# Designing a nanobody against ribosome-binding factor A

Target, bacterial ribosome-binding factor A: MSIRTQRIGKEIQRIISDLLLKGELHDPRFAGMISFTKVDVAPDIRSAKVFYSCLGDEMELAATAEAIESARGFIQSEVAAQLVIRYSPKLSFHRDDSIAYGDKIERMLDKMVLDDD

Starting nanobody: EVQLVESGGGLVQPGGSLRLSCAASGFTFRRSAMAWFRQAPGKEREFVAESIGNIPPFYGASVVGRFTMSRDDSKNTVYLQMNSLRAEDTAVYYCAANVEGYEDDSYDYWGQGTLVTVSS

Backbone model:
């Protein structure tokens, strides 16, 4: 992954997180503890994988995933409108599989992970 | 025809400041990746900074905190504000542009450079 695609990914993440914080995502299933954790932009910048995490049981996680997929078109349109670059990447959404959320984040920070996958 | 013309280089004392400009023409500037590189005598070309459209600029480790890159889309111009200059900043500074795709960190066009000398 190039530095250029990483920087584009961070900007997409910022745009999407702002939509959530400002209440622009109107599905009531967006309530609670959800965050967009990273965006992996493909080398050709025509697609991007958006990762999210959510605290909750299996039913709450499933409801969050459905809400995200129902909002995908709106999110993609907002990213395309705000991102002033040559391409607007097609977005796909993936749950971050981190179950021990706080512990895993602490371990990553402690190790200073240099393989930035 | 794509053209990149750097200006603003000169002689400056350590601790001083300079502002470089790069006027661009011949391509769609607003969405382009624009960069500054530098090359000191006998050394390889070193990345200094990059601006992509409206994405925050990225800086090389040797200049972060001291240099600021900006762009003015109305003038098709990028700038490099260089503060707290040191002798090791002495180099020819090049403007570069990627006007095709973003598939890698390469640049399609380069200017002729402007010399910055930091001397005590």
């Amino acid at each position: 992954m190039s530095i250029r695609t990483q920087r584009i990914g961070k900007e997409i993440q910022r745009i999407i997180s702002d939509l959530l914080l400002k209440g622009e995502l109107h599905d009531p299933r967006f309530a609670g503890m959800i965050s967009f954790t990273k965006v992996d932009v493909a080398p050709d910048i025509r697609s991007a994988k958006v990762f999210y995490s959510c605290l909750g049981d299996e039913m709450e996680l499933a409801a969050t995933a459905e809400a995200i997929e129902s909002a995908r078109g709106f999110i993609q349109s907002e990213v395309a409108a705000q991102l002033v670059i040559r391409y607007s990447p097609k977005l796909s959404f993936h749950r971050d599989d981190s179950i021990a959320y706080g512990d895993k984040i602490e371990r990553m920070l402690d190790k200073m992970v240099l393989d930035d996958d | 025809e794509v053209q990149l013309v750097e200006s603003g280089g000169g002689l400056v004392q350590p601790g001083g400041s300079l502002r470089l400009s790069c006027a661009a023409s011949g391509f769609t500037f607003r969405r382009s990746a624009m960069a500054w590189f530098r090359q000191a005598p006998g050394k390889e070309r070193e990345f200094v900074a990059e601006s992509i459209g409206n994405i925050p600029p990225f800086y090389g480790a040797s200049v972060v905190g001291r240099f600021t890159m900006s762009r003015d889309d109305s003038k098709n111009t990028v700038y490099l504000q260089m503060n707290s200059l040191r002798a090791e900043d002495t180099a020819v500074y090049y403007c570069a542009a990627n006007v095709e795709g973003y598939e890698d960190d390469s640049y399609d066009y380069w200017g002729q450079g402007t010399l910055v000398t930091v001397s005590s």

The site combines helical target residues I3, R4, R7, I8, E11 and Q82 with loop residues S2, P43 to I45 and L83 to Y87. It offers positively charged arginines, hydrophobic side chains and exposed backbone. Nanobody numbering is sequential rather than a standard antibody scheme.

All structures and outcomes here are computed, and none has been measured. Each step changes the template, the best design so far, which is replaced only when a variant ranks better.

## Around target R4 and R7

Step 1. Binder I52, in CDR2, lies against target R4 and R7. What does I52Q do?

Result: The variant ranks far worse, and the model cannot place it reliably. Arginine has a hydrocarbon stem beneath its charged tip, and polar glutamine may cover that stem less well than isoleucine.

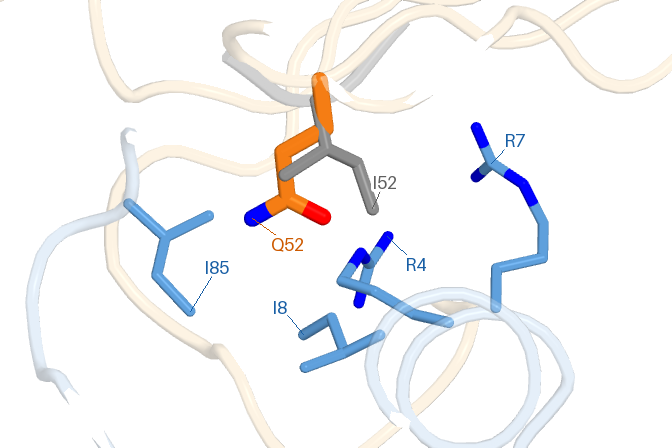
I52Q near target R4, R7, I8 and I85, with the old side chain gray, the new one orange and target residues blue. Throughout, dashed lines are the polar contacts of just the one model drawn; the discussion ignores those that don't recur across predictions.

Step 2. How does proline fare against the same two arginines, in I52P?

Result: Predicted binding is greatly reduced, again without a dependable pose. Proline is nonpolar, but its short ring and restricted backbone probably fit this position poorly.

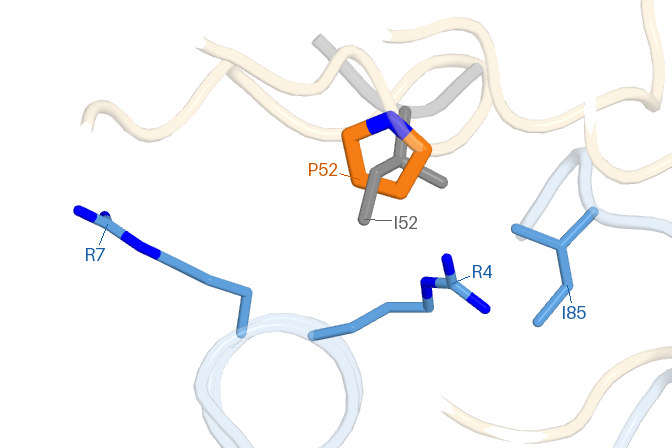
I52P with target R4, R7 and I85.

Step 3. Binder N98, in CDR3, only grazes target R4. What follows from N98R?

Result: Predicted binding is essentially unchanged, so the template keeps N98. The arginine reaches target R4 but brings like charges together, and the added contact and repulsion may cancel.

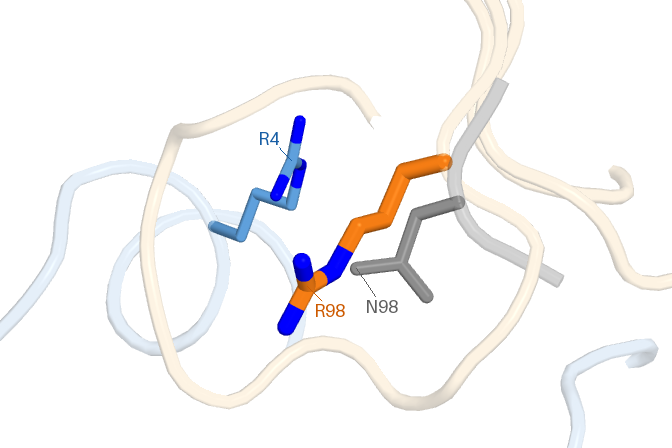
N98R beside target R4.

## Across the binding loops

Step 4. Binder I52 contacts target R4 and R7. In CDR3, V99 hydrogen-bonds through its backbone to target R86, which E100 brushes. Y102 touches target R4, I45, I85 and R86 and bonds to the R86 backbone. What happens with I52M, V99L, E100P and Y102N together?

Result: The variant is expected to be a weaker binder, and its placement is uncertain. Losing the broad tyrosine ring is a plausible cause, though the changes cannot be separated.

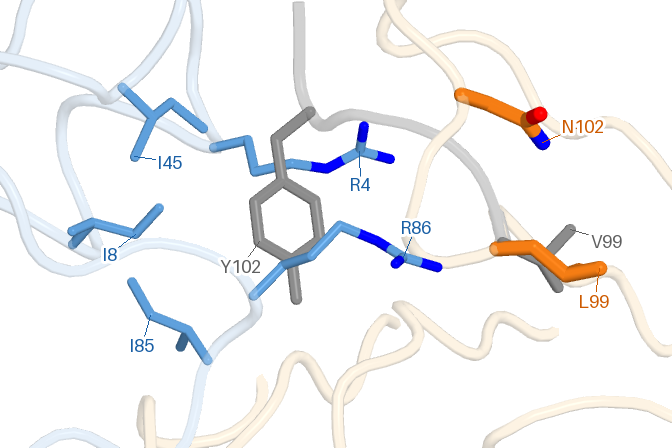
Y102N and V99L laid onto the template's pose, with target R4, I8, I45, I85 and R86.

Step 5. Binder R31, in CDR1, meets target I85 and R86 and bonds to the I85 backbone. In CDR2, E50 forms salt bridges with target R4 and R7, and F58 touches target I3 and R7. Y102 spans target R4, I45, I85 and R86. What do R31S, E50G, F58L and Y102N do?

Result: The set is predicted to be strongly deleterious, and no reliable complex emerges. Every side chain shrinks and the charge partner at 50 disappears, so several losses may add up.

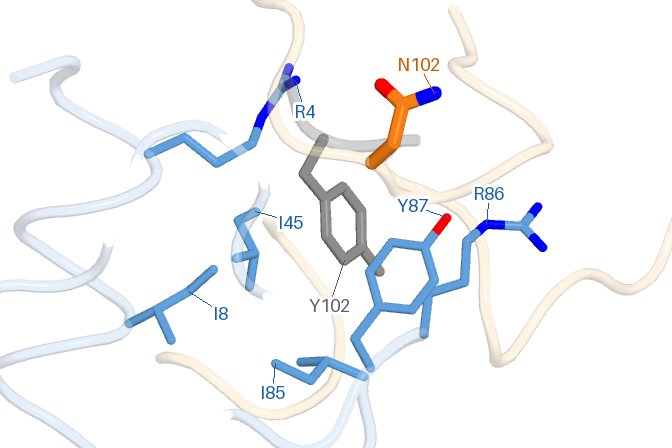
Y102N laid onto the template's pose, with target R4, I8, I45, I85, R86 and Y87.

Step 6. Binder N98 sits just within reach of target R4. How does N98D compare?

Result: Predicted binding is improved, and D98 enters the template. It forms a salt bridge with target R4, and its backbone bonds to target R86. Binder D105 also gains a salt bridge to R4. Aspartate is about the size of asparagine, so its negative charge is the likely benefit.

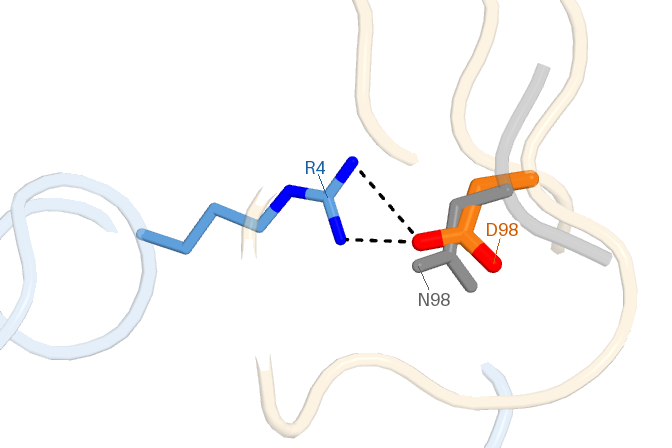
N98D beside target R4.

Step 7. The backbone of binder P56, in CDR2, hydrogen-bonds to target R7. What is the effect of P56L?

Result: This design ranks worse. The bond survives, so the contacts do not explain the drop. Proline may help hold the loop's shape.

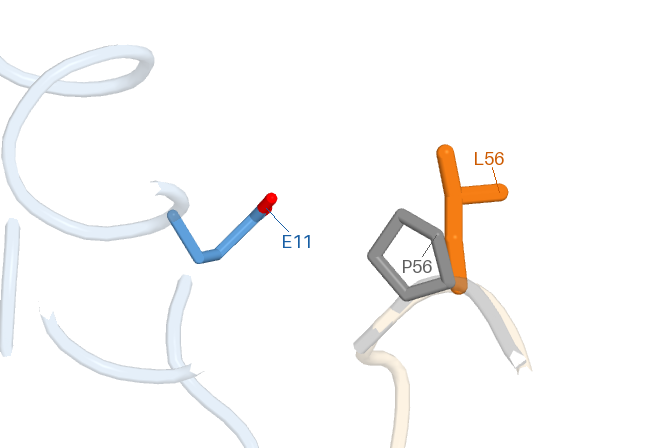
P56L near target E11.

Step 8. Binder R30, in CDR1, touches target V84, while N54, in CDR2, bonds to the backbone of target Q82 and V84. D98 pairs with target R4, and Y102 covers target I45, I85 and R86. What comes of R30K, N54G, D98Y and Y102H?

Result: Binding is predicted to weaken sharply, with no trustworthy pose. Glycine lacks the asparagine's amide and tyrosine lacks the aspartate's charge, but no single change can be blamed.

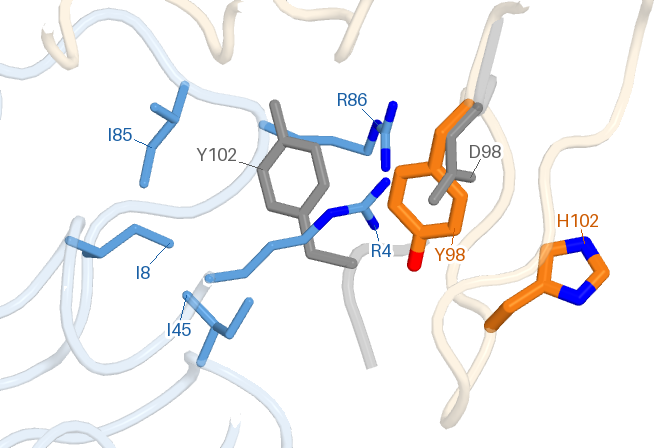
Y102H and D98Y laid onto the template's pose, with target R4, I8, I45, I85 and R86.

## The target's V84 loop and N-terminal end

Step 9. Binder R31 runs along target V84, I85 and R86, bonding to the I85 backbone. What does R31Y do?

Result: The change is predicted to be beneficial, and Y31 joins D98 in the template. Tyrosine touches the same residues without the hydrogen bond. Its ring may suit this partly hydrophobic stretch, and it removes a positive charge near target R86.

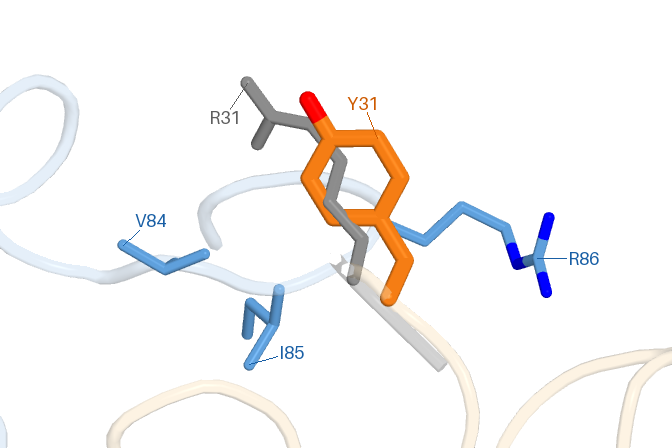
R31Y with target V84, I85 and R86.

Step 10. Binder D105, in CDR3, makes a salt bridge with target R4. How does D105Y fare?

Result: It ranks about the same, and D105 stays. Tyrosine contacts target I3 instead. Binder D104 shifts from target R4 to I3, and the backbone of binder E103 bonds to R4. These new contacts may offset the lost salt bridge.

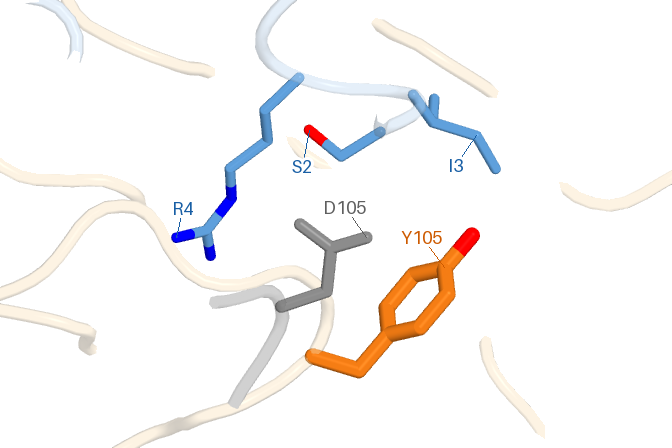
D105Y with target S2, I3 and R4.

Step 11. Binder G53, in CDR2, makes only glancing contact with target V84. What happens with G53D?

Result: The variant is expected to be a much weaker binder. Aspartate presses against target I85. Some contacts appear elsewhere, but binder R30 and Y31 lose target V84, and I52 loses target R4. A charged side chain in this tight, hydrophobic spot probably displaces the loops.

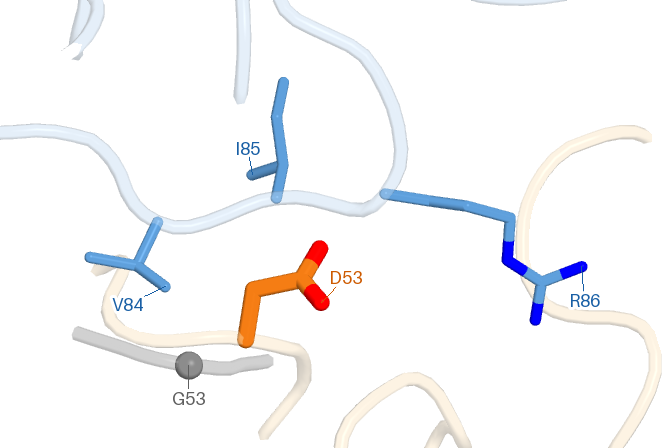
G53D with target V84, I85 and R86.

Step 12. In CDR2, binder I52 meets target R4 and R7, I55 meets target R7, I8, E11, L83 and I85, and P57 skims target R7. D98 pairs with target R4. What do I52M, I55L, P57A and D98N do together?

Result: The set is predicted to be neutral and is not kept. M52 adds target I8, L55 loses target L83 and I85, and A57 remains peripheral. N98 touches target R4 without a salt bridge, while binder D105 gains bonds to the backbone of target I3 and R4. Gains and losses may balance, and methionine appears tolerable at 52 in this setting.

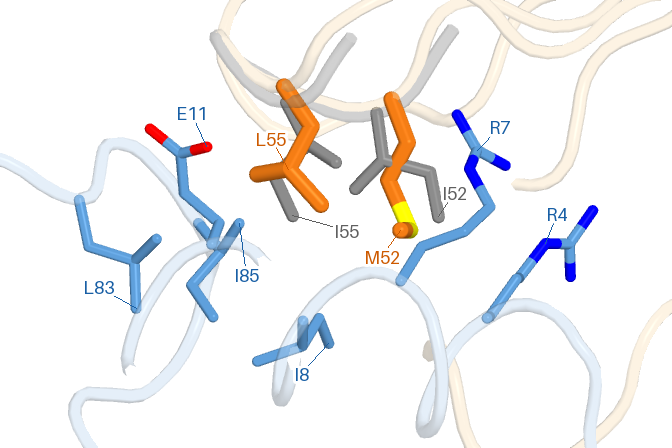
I55L and I52M with target R4, R7, I8, E11, L83 and I85.

Step 13. Binder S51, in CDR2, lightly contacts target R7, and I52 rests on target R4 and R7. N54 bonds to the backbone of target Q82 and V84, and D98 pairs with target R4. What follows from S51R, I52T, N54V and D98A?

Result: Predicted binding is much reduced, and the pose is unresolved. The set removes hydrogen-bonding and acidic groups, makes 52 more polar and adds positive charge near target R7. Any of these could contribute.

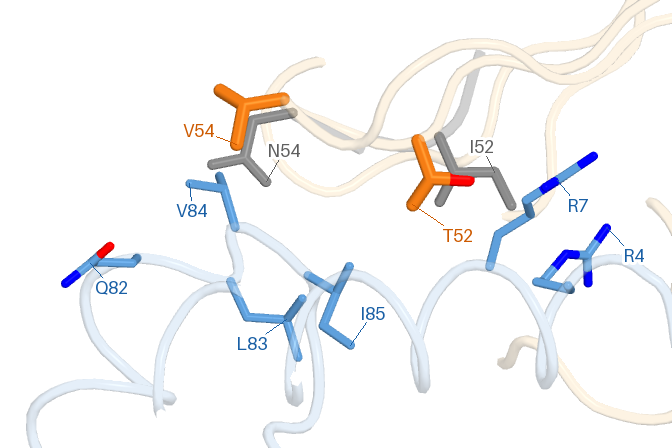
N54V and I52T with target R4, R7 and Q82 to I85.

Step 14. Binder R30 leans on target V84. What is the effect of R30L?

Result: Predicted binding is about the same, and R30 remains. Leucine keeps the contact, although binder Y31 loses its own with V84. Position 30 seems to need no charge.

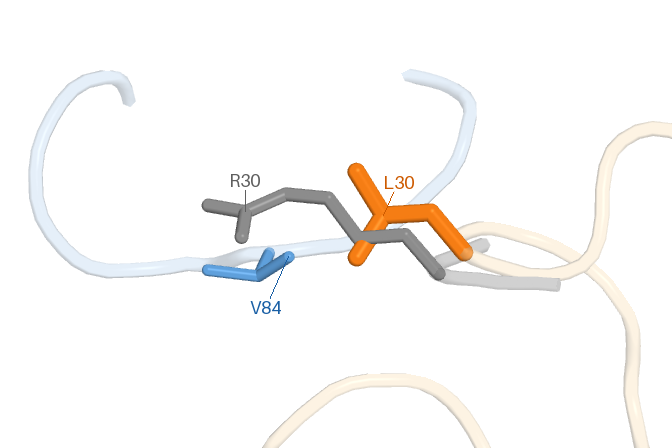
R30L beside target V84.

Step 15. Binder Y31 covers target V84, I85 and R86. How does Y31N compare?

Result: The change is predicted to weaken binding. Asparagine reaches only target I85 and R86. Since Y31 lost V84 without penalty in step 14, the likelier cause is that a small polar side chain covers this whole stretch less well.

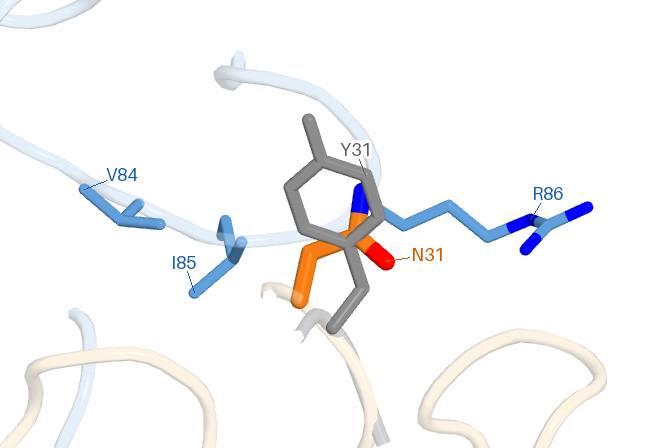
Y31N with target V84, I85 and R86.

## Around target R86 and I45

Step 16. In CDR1, binder Y31 lies along target V84 to R86, and A33 scarcely reaches target R4. F58 touches target I3 and R7, and the V99 backbone bonds to target R86. What do Y31R, A33V, F58L and V99W do?

Result: The design ranks far better and becomes the template with all four changes. R31 bonds to the backbone of target I85 and R86, V33 sits against target R4, and L58 keeps only target R7. W99 retains the backbone bond and adds packing against target R86. Binder Y102 gains target Y87, and E103 gains target I45.

Fuller packing around the arginines is a plausible reason, but no change is isolated. Arginine ranked below tyrosine at 31 in step 9, so its return may not itself help.

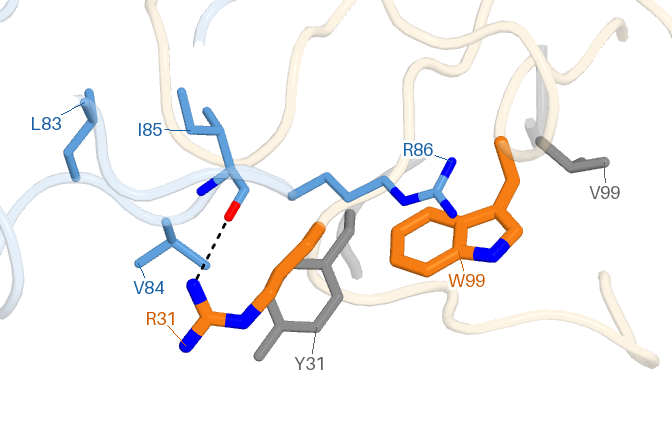
Y31R and V99W with target L83, V84, I85 and R86.

Step 17. Binder Y102 contacts target I45, R86 and Y87. Its side chain bonds to the R86 backbone, and its backbone to target R4. What happens with Y102L?

Result: Predicted binding is reduced. Leucine touches target D44, I45 and Y87 but loses R86 and the hydrogen bonds. Binder W99 also loses its bond to R86, and E103 leaves target D44 and I45. Tyrosine's ring and hydroxyl probably help position this part of CDR3.

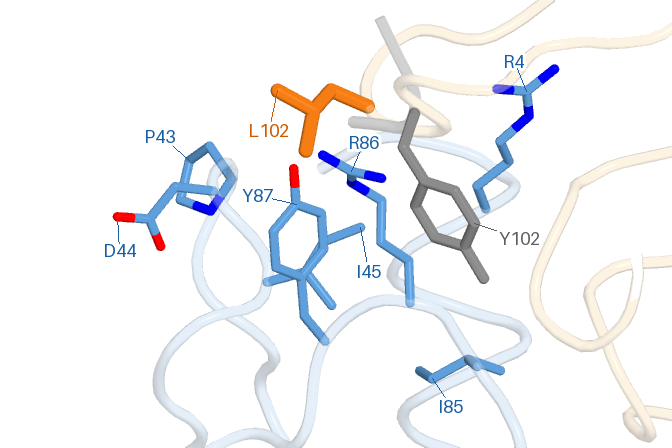
Y102L with target R4, P43 to I45 and I85 to Y87.

Step 18. Binder G53 grazes target V84, and Y102 bonds to the target R86 backbone. In the same loop as Y102, E103 touches target D44 and I45 and bonds to target Y87, while the S106 backbone bonds to target R4. What comes of G53S, Y102F, E103F and S106V?

Result: The variant ranks worse and is set aside. S53 bonds to the backbone of target V84, but binder N54 loses bonds to target Q82 and V84. F102 touches target I45 and I85 without the bond to R86, F103 keeps only target D44, and V106 makes no lasting contact. The lost hydrogen bonds may explain the decline, though the changes are not separated.

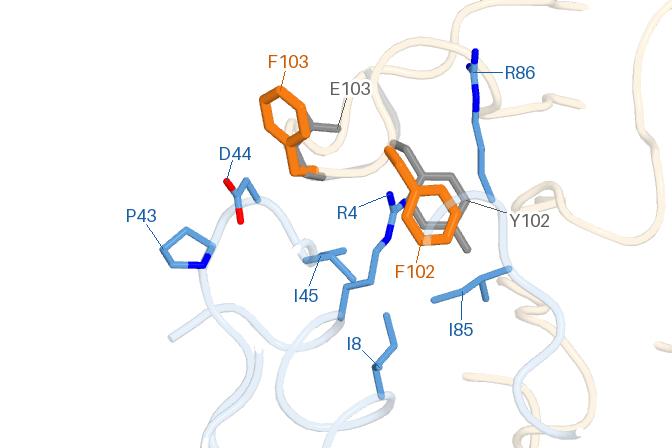
Y102F and E103F with target R4, I8, P43 to I45, I85 and R86.

## The assembled interface

The best design comes from step 16. It ranks far better than the start, has a confidently predicted interface, and carries A33V, F58L, N98D and V99W, with position 31 back to arginine.

Final nanobody: EVQLVESGGGLVQPGGSLRLSCAASGFTFRRSVMAWFRQAPGKEREFVAESIGNIPPLYGASVVGRFTMSRDDSKNTVYLQMNSLRAEDTAVYYCAADWEGYEDDSYDYWGQGTLVTVSS

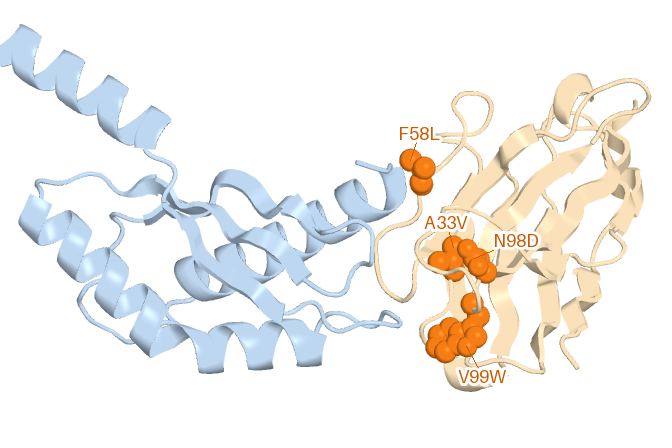
The final complex, with the target pale blue, the binder pale orange and side chains that differ from the start as orange spheres.

Around target R4 and R7, the predictions favor acidic partners together with nonpolar packing. Binder E50, D98 and D105 supply the charge, with the clearest evidence for D98, while D105 appears replaceable. Position 52 suits isoleucine and, in one combination, tolerates methionine. Binder V33 and L58 also line these arginines, and I55 covers target I8, L83 and I85.

Along target Q82 to Y87, the predictions favor large side chains and hydrogen bonds to exposed backbone. That means tyrosine or arginine at binder 31, the N54 amide, and Y102 with both ring and hydroxyl. W99 against target R86 belongs to the best combination, though its own share is unknown.

The predictions favor keeping G53 and P56, which probably preserve the fit of CDR2. They argue against glutamine or proline at 52, aspartate at 53, asparagine at 31, leucine at 56 or 102, and stripping several hydrogen-bonding or acidic groups at once.